# Shaping a minibinder against catechol 1,2-dioxygenase

The target is catechol 1,2-dioxygenase from Sinorhizobium, an enzyme that opens the aromatic ring of catechol. The site consists mostly of loops, where aromatic rings and prolines lie among polar and charged residues.

Target sequence: MSTPQQTQGPFYRPNAPQRNDLTADAGSRRWFSLRGFVFDTGCRPVPEAMVEIWHADERGEYDNDGYRWRAYQLTDDAGRWGFDTILTQHYSFRTAHYHIRVQPRGGEVLTTQLYFPDHPRNHGDRLFDPRLVMALDDDRSTGRFDFVVPSL

The starting binder, 64 residues forming two helices: SILEYLYDLRSKALDKILKITELMEQKVWNNPELSGKYAKEFKKYEKAHIKTMDKIEKLIKKYS

Folding the sequences together gives this model.
């Protein structure tokens, strides 16, 4: 069963830099790390999948002129992905979320969003999907999510 | 009732901004090199939406 699709939204920018550490511009902002794997529907790890992230800052603002809080990486031999970034913020009609694109080599792009458990804005956001909620560690500084993409 | 009317207005305002979101996503998909332009355009709609929602929520509170 593949990970659910969600809308790309209006703030995607192409050509994000390849990196997994987005904290160089964090300053005093609160950090947040995302971790997980990419598997196919046969439960096999998917190496060399593109995983791309973009998200709002701590004030709910996207960088629309540069590439802060935007990145991509390729999964390793075990299908592992991860980003170190900042804690994002809700805005307007949207609960707090991270945008993600996943593309296996030679495959279709999965576009989706990841959410926090128990965020007070979740219930009021028409786009919120409980199947896309991260599992947080005990100190709530790392969210884990495994993507499942169709077998090639 | 006034509250039912206000809840309907809130629902319609949310439907509108979600429809604009879908339209702007399609524009970004079709012309990704213009993503910055479309993001700025969307921010104008978002600002207007926030103002509308603030008015509606104040009235809901008043008549609750």
């Amino acid at each position: 069963m593949s990970t659910p699709q969600q809308t790309q939204g209006p703030f995607y920018r192409p050509n994000a830099p390849q990196r997994n550490d987005l904290t160089a511009d964090a300053g005093s902002r609160r950090w947040f790390s995302l971790r997980g794997f990419v598997f196919d529907t046969g439960c096999r790890p998917v190496p060399e999948a593109m995983v791309e992230i973009w998200h709002a800052d701590e004030r709910g603002e996207y960088d629309n002129d540069g590439y802060r809080w935007r990145a991509y990486q390729l999964t390793d031999d075990a299908g592992r992905w991860g980003f170190d970034t900042i804690l994002t913020q809700h805005y307007s009609f949207r609960t707090a979320h991270y945008h993600i694109r996943v593309q296996p080599r030679g495959g279709e792009v999965l576009t989706t969003q990841l959410y926090f458990p128990d965020h007070p804005r979740n219930h009021g956001d028409r786009l919120f999907d409980p199947r896309l909620v991260m599992a947080l560690d005990d100190d709530r500084s790392t969210g884990r999510f495994d993507f499942v993409v169709p077998s090639l | 009732s006034i509250l039912e009317y206000l809840y309907d207005l809130r629902s319609k305002a949310l439907d509108k901004i979600l429809k604009i979101t879908e339209l702007m996503e399609q524009k970004v998909w079709n012309n990704p090199e213009l993503s910055g332009k479309y993001a700025k355009e969307f921010k104008k709609y978002e600002k207007a939406h926030i103002k509308t929602m603030d008015k509606i929520e104040k009235l809901i509170k008043k008549y609750s």

Structures and outcomes alike are computed rather than measured, with each mutation's effect inferred from how a model rates the predicted interface. Each round mutates the best design so far, called the reference, and is compared with it. Mutations are always in the binder.

## The contact faces of the two helices

Q: What does S35->A/I50->D, in helix 2, do?

A: The predicted effect is negative. In the reference, S35 rests against target R13 and I50 against target S92. The model cannot place the variant reliably, and neither mutation can be blamed alone.

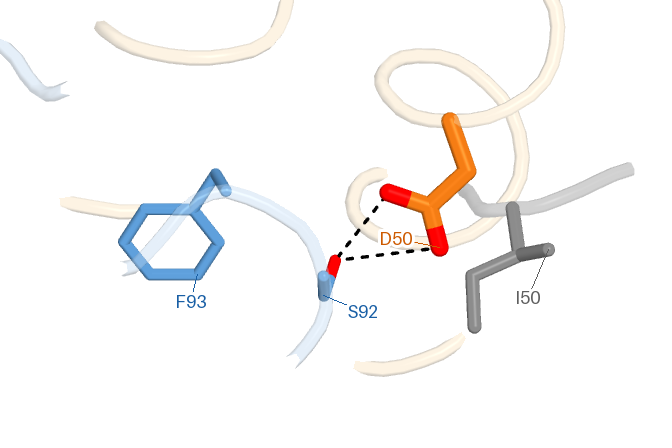
I50->D beside target S92 and F93, with the old side chain gray, the new one orange and target residues blue. Here and below, any dashes link polar atoms that lie close in one sampled model; only those that persist from model to model count as bonds in the text.

Q: How does E25->N/S35->K fare, with one mutation in each helix?

A: It comes out far behind in the prediction, with no dependable pose. Binder E25 lies against target T7 and Q8 and hydrogen-bonds to the Q8 backbone. Asparagine might miss that bond, or lysine might repel target R13.

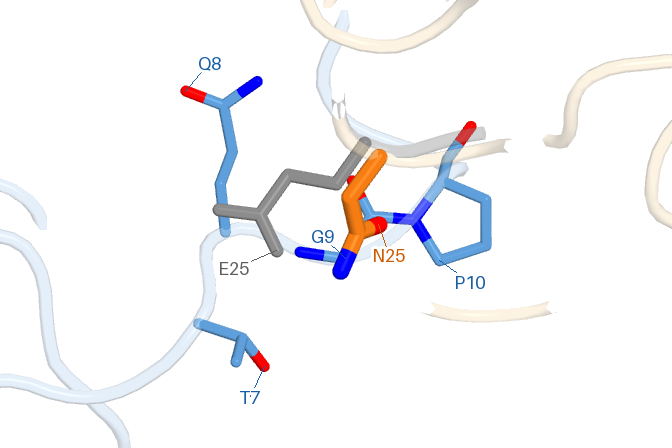
E25->N, laid onto the reference pose, near target T7, Q8, G9 and P10.

Q: What about I17->F/L18->V, neighbours in helix 1?

A: The variant is far less likely to bind, by the model. Both original residues touch target F93, and L18 also reaches target R126 and L127. Reshaping this hydrophobic pair may spoil the fit, though the new contacts are uncertain.

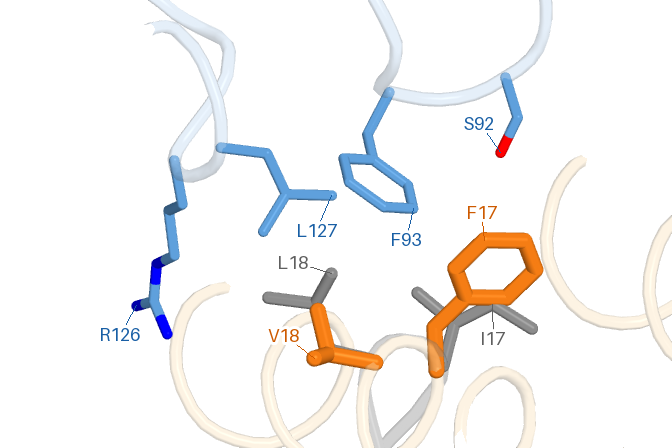
I17->F/L18->V with target S92, F93, R126 and L127.

Q: How does D15->W, earlier in that helix, compare?

A: It is predicted to impair binding. D15 forms a salt bridge with target R126. The variant has no trustworthy pose, but losing that charge pair is a plausible cause.

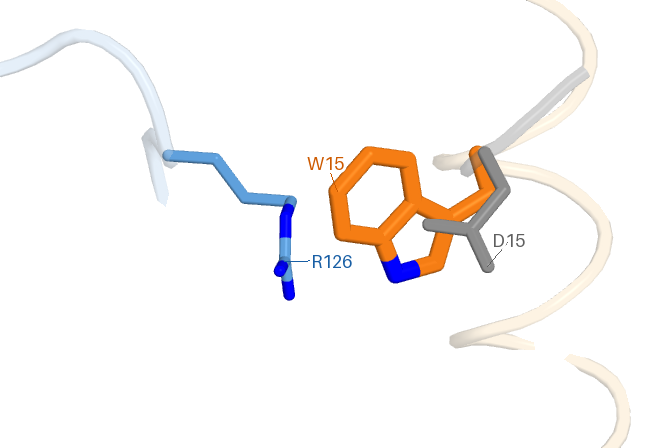
D15->W beside target R126.

Q: What happens with E25->H alone?

A: It falls behind in the prediction, and its placement is unclear. A rigid ring may fit poorly where flexible glutamate meets target T7 and Q8.

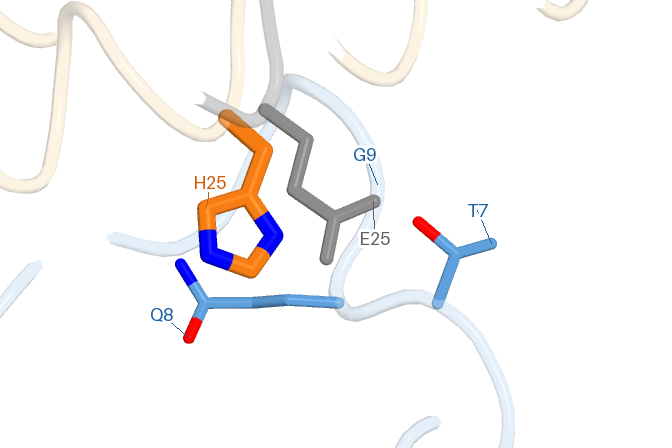
E25->H near target T7, Q8 and G9.

Q: And I17->M, one hydrophobic residue for another?

A: The predicted effect is strongly negative, leaving no reliable view of the complex. Target F93 seems to need more than a greasy neighbour, perhaps isoleucine's compact, branched shape. The starting design is still the reference.

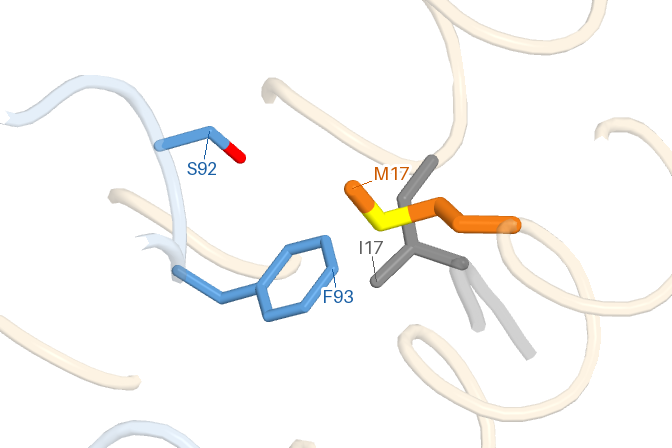
I17->M beside target S92 and F93.

## Around the target's P10, F11 and P14

Q: What follows from T21->Y in helix 1?

A: It is predicted to improve binding, and joins the reference. Threonine only grazes target G9, P10 and F93. Tyrosine settles against all three, reaches target L127 and hydrogen-bonds to target R94, so its ring probably fills a gap between loops. Binder V28 also gains contact with target P10 and Y12, and binder P32 with target P14.

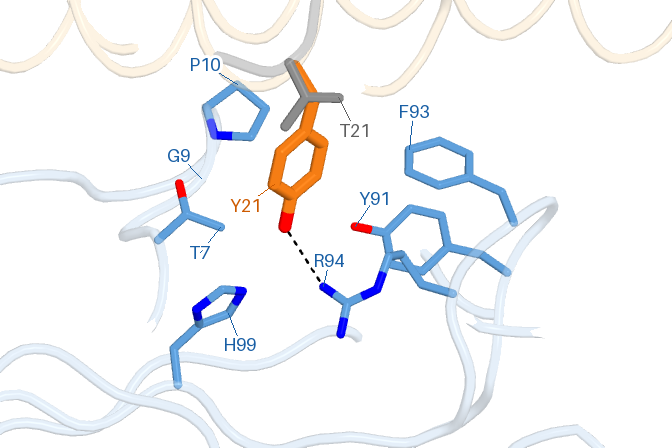
T21->Y among target G9, P10, F93, R94 and their neighbours.

Q: What does P32->G do in the loop joining the helices?

A: Binding becomes less likely, by the model. Proline sits against target P14, whereas glycine hardly reaches it. The cost may come from lost ring contact, a looser loop, or both.

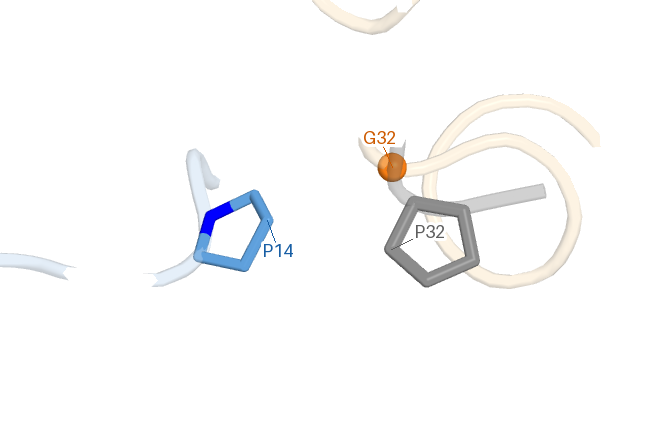
P32->G beside target P14.

Q: How does V28->G, late in helix 1, turn out?

A: It is predicted to impair binding severely, and the model finds no convincing pose. Glycine has no side chain to cover target P10 and Y12 as valine does, and it may also weaken the helix.

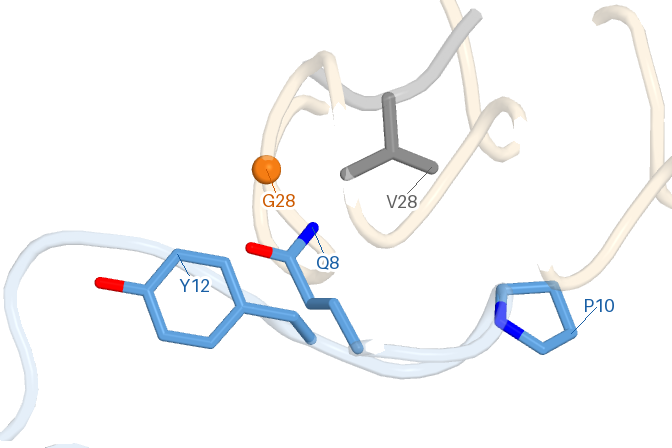
V28->G, laid onto the reference pose, near target Q8, P10 and Y12.

Q: Where does A39->F in helix 2 land?

A: Far behind in the prediction. Phenylalanine still meets target F11 and N64, but binder V28 loses target Y12, binder S35 loses target R13, and binder K40 loses its salt bridge to target D65. The bulky ring probably wedges the surfaces apart.

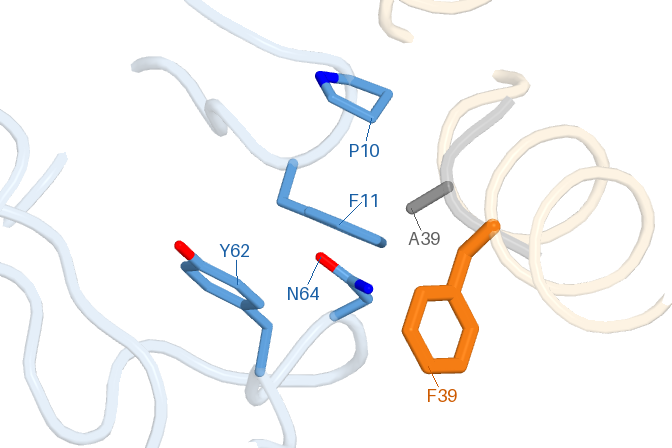
A39->F with target P10, F11, Y62 and N64.

Q: And S35->Y, one turn earlier?

A: By the model, this variant is much less likely to bind. Serine fits beside target R13, where a large ring may lack room, although the pose is too uncertain to confirm crowding.

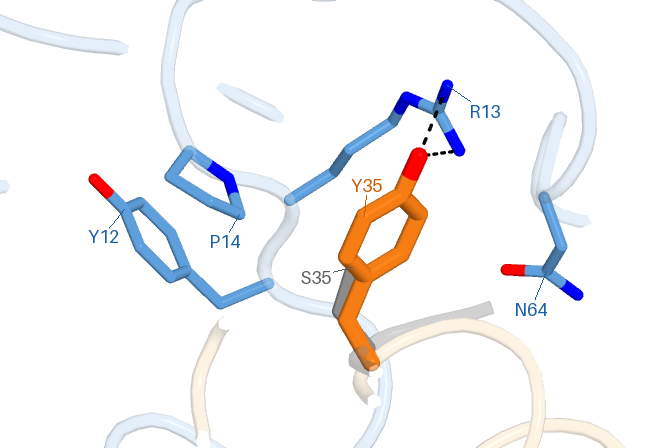
S35->Y near target Y12, R13, P14 and N64.

Q: What comes of F42->I, further along helix 2?

A: Its predicted effect is negative. Phenylalanine spans target P10, F11 and F93, while isoleucine misses F93. Binder Y21 picks up target F11 but loses target G9, L127 and the bond to R94. This suggests that F42 helps hold the tyrosine in place.

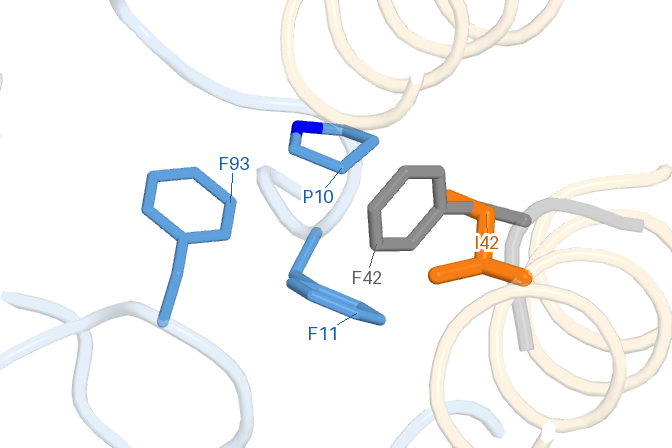
F42->I against target P10, F11 and F93.

## Helix 1, from the target's T7 to R126

Q: How does E25->S perform?

A: It comes out far ahead in the prediction and is carried forward with Y21. Glutamate, in the Y21 design, contacts target T7, Q8 and G9, bonding to the backbone of the latter two. Serine keeps the G9 bond and hydrogen-bonds to T7. Binder E22 gains a bond to T7 too, while binder E46 loses target Y91. A smaller residue plausibly lets the target loop settle closer.

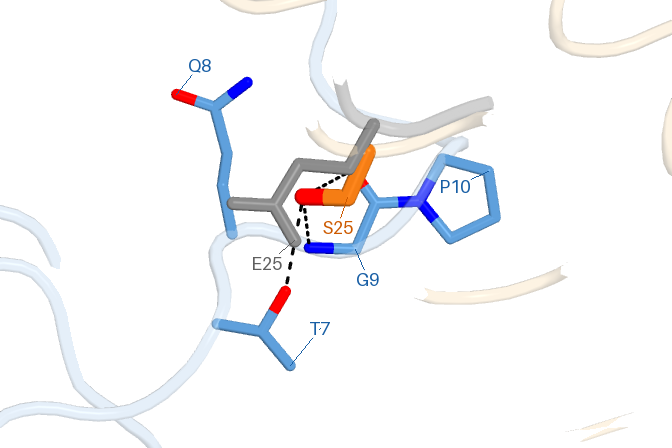
E25->S beside target T7, Q8, G9 and P10.

Q: What does S25->A then do?

A: The prediction is essentially unchanged, so serine stays. Alanine gives up serine's hydrogen bonds but still touches target G9, and a backbone hydrogen bond links it to target Q8. Small size appears to matter more than the hydroxyl.

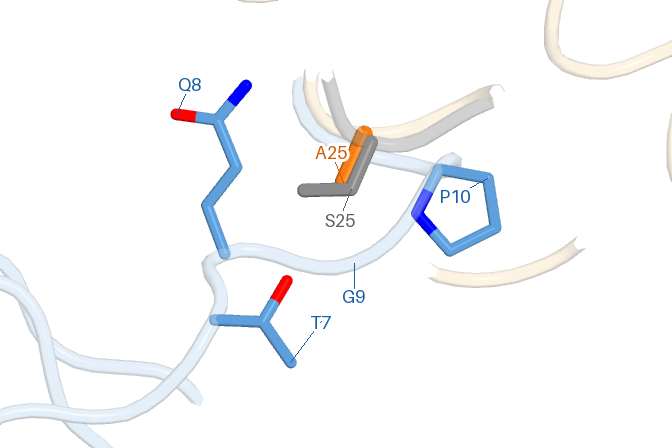
S25->A beside target T7, Q8, G9 and P10.

Q: What is the effect of I17->R?

A: It is predicted to impair binding greatly. Arginine still touches target F93, but binder F42 trades F93 for target Y91, to which binder E46 now bonds. Binder S11 loses its hydrogen bonds to target R126. A long, charged chain seems to disturb a cluster that suits isoleucine's shape.

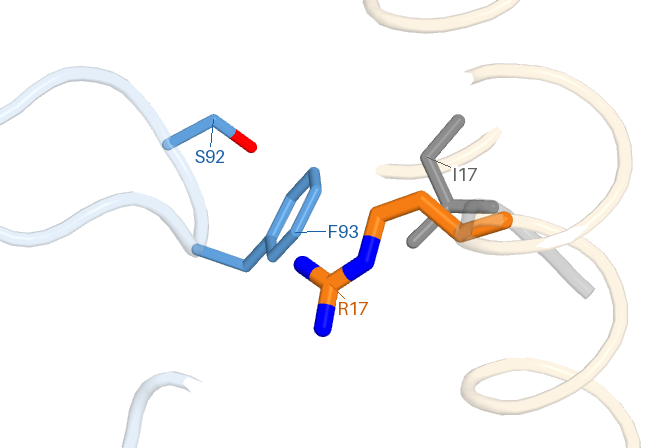
I17->R near target S92 and F93.

Q: How about V28->F?

A: It comes out behind in the prediction. Valine nestles against target P10 and Y12, whereas phenylalanine finds no lasting contact. Binder S25 loses its bond to target G9, although binder K43 gains a salt bridge to target E61. Together with the glycine round, this suggests a niche for a modest side chain.

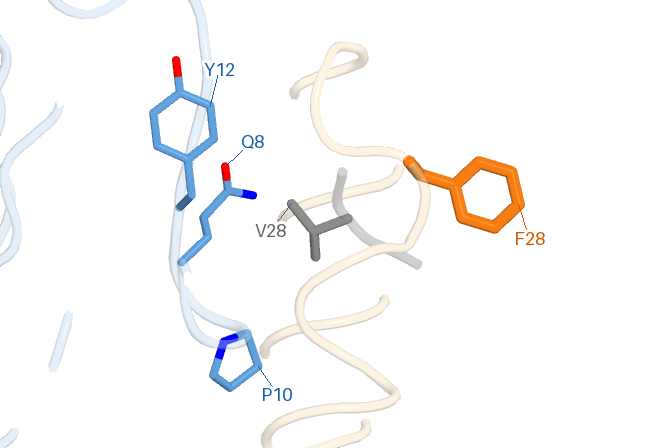
V28->F with target Q8, P10 and Y12.

Q: What results from L14->D/L18->V?

A: The prediction is about level, and the reference stands. L14 lies along target R126, while aspartate only brushes it and target F93. Valine keeps F93 and R126 but misses target L127. Hydrogen bonds from binder E22 to target T7 and binder E46 to target S92 also go. The contacts do not explain this tolerance, but it hints that I17->F was the costlier half of I17->F/L18->V.

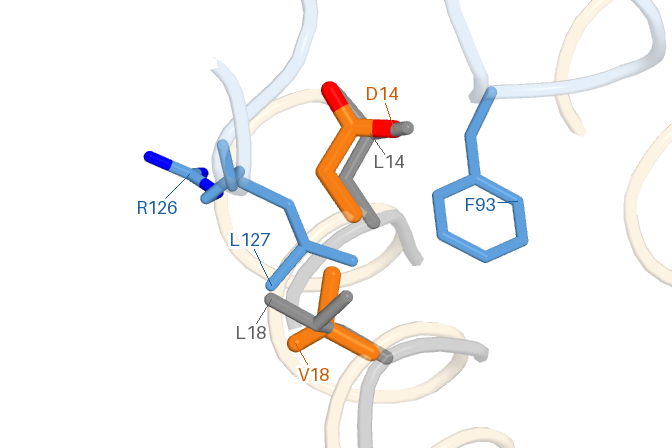
L14->D/L18->V near target F93, R126 and L127.

## The polar rim

Q: Where does E22->L/I50->Q leave the design?

A: About as likely to bind, by the model, and neither mutation is kept. Leucine touches target T7 without glutamate's hydrogen bond. Glutamine replaces isoleucine's packing against target S92 with a hydrogen bond, while binder E46 loses its own bond to S92. The changes may be minor, or may cancel.

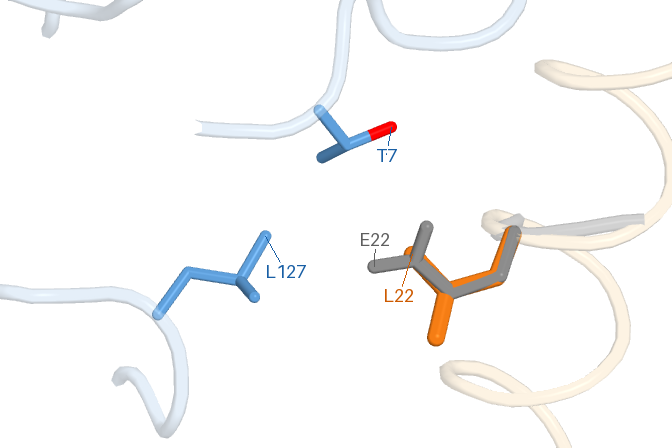
E22->L with target T7 and L127.

Q: What does W29->Q/G36->S do, on either side of the binder's loop?

A: The predicted effect is positive, and both mutations enter the reference. Tryptophan only skims target Q8 and R101, whereas glutamine lies against Q8. Glycine has no consistent partner, but serine hydrogen-bonds to target D65 and the backbone of target N64. Both polar residues seem suited to these surroundings, though neither can be credited alone.

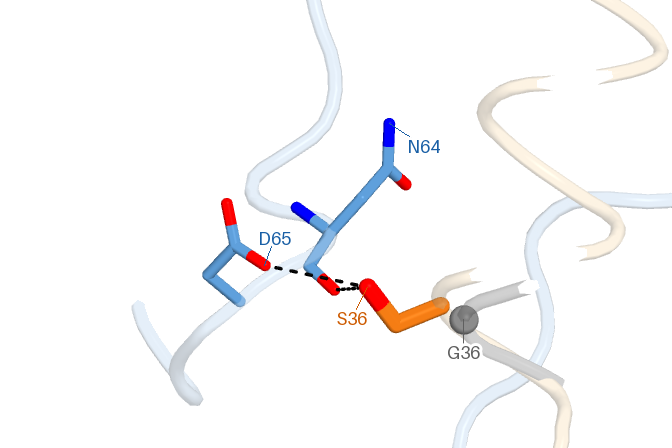
G36->S beside target N64 and D65.

## The whole interface

The best design overall carries T21->Y/E25->S/W29->Q/G36->S. It comes out far ahead of the start in the prediction, with a confidently modelled interface.

Its sequence: SILEYLYDLRSKALDKILKIYELMSQKVQNNPELSSKYAKEFKKYEKAHIKTMDKIEKLIKKYS

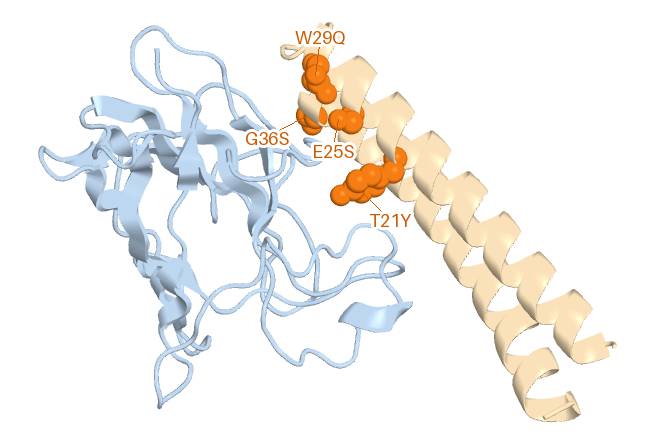
The final complex, with the target pale blue, the binder pale orange and side chains that differ from the start as orange spheres.

The predictions favor a hydrophobic centre in which binder I17, L18, Y21 and F42 surround target F93. Position 17 prefers isoleucine to every replacement tried, while 21 and 42 benefit from aromatic rings that also reach target P10. Binder V28 and P32 extend this surface across target P10, Y12 and P14.

Around that centre, the model favors small residues at binder positions 25, 35 and 39, and matched polar partners: binder S11 and D15 for target R126, binder Q29 for target Q8, and binder S36 and K40 for target D65. Positions 14, 18, 22 and 50 tolerate some change, at least in the pairs that come out level.

The predictions argue against aromatic bulk at 28, 35 or 39, glycine at 28 or 32, histidine at 25, and trading the charge at 15 for tryptophan.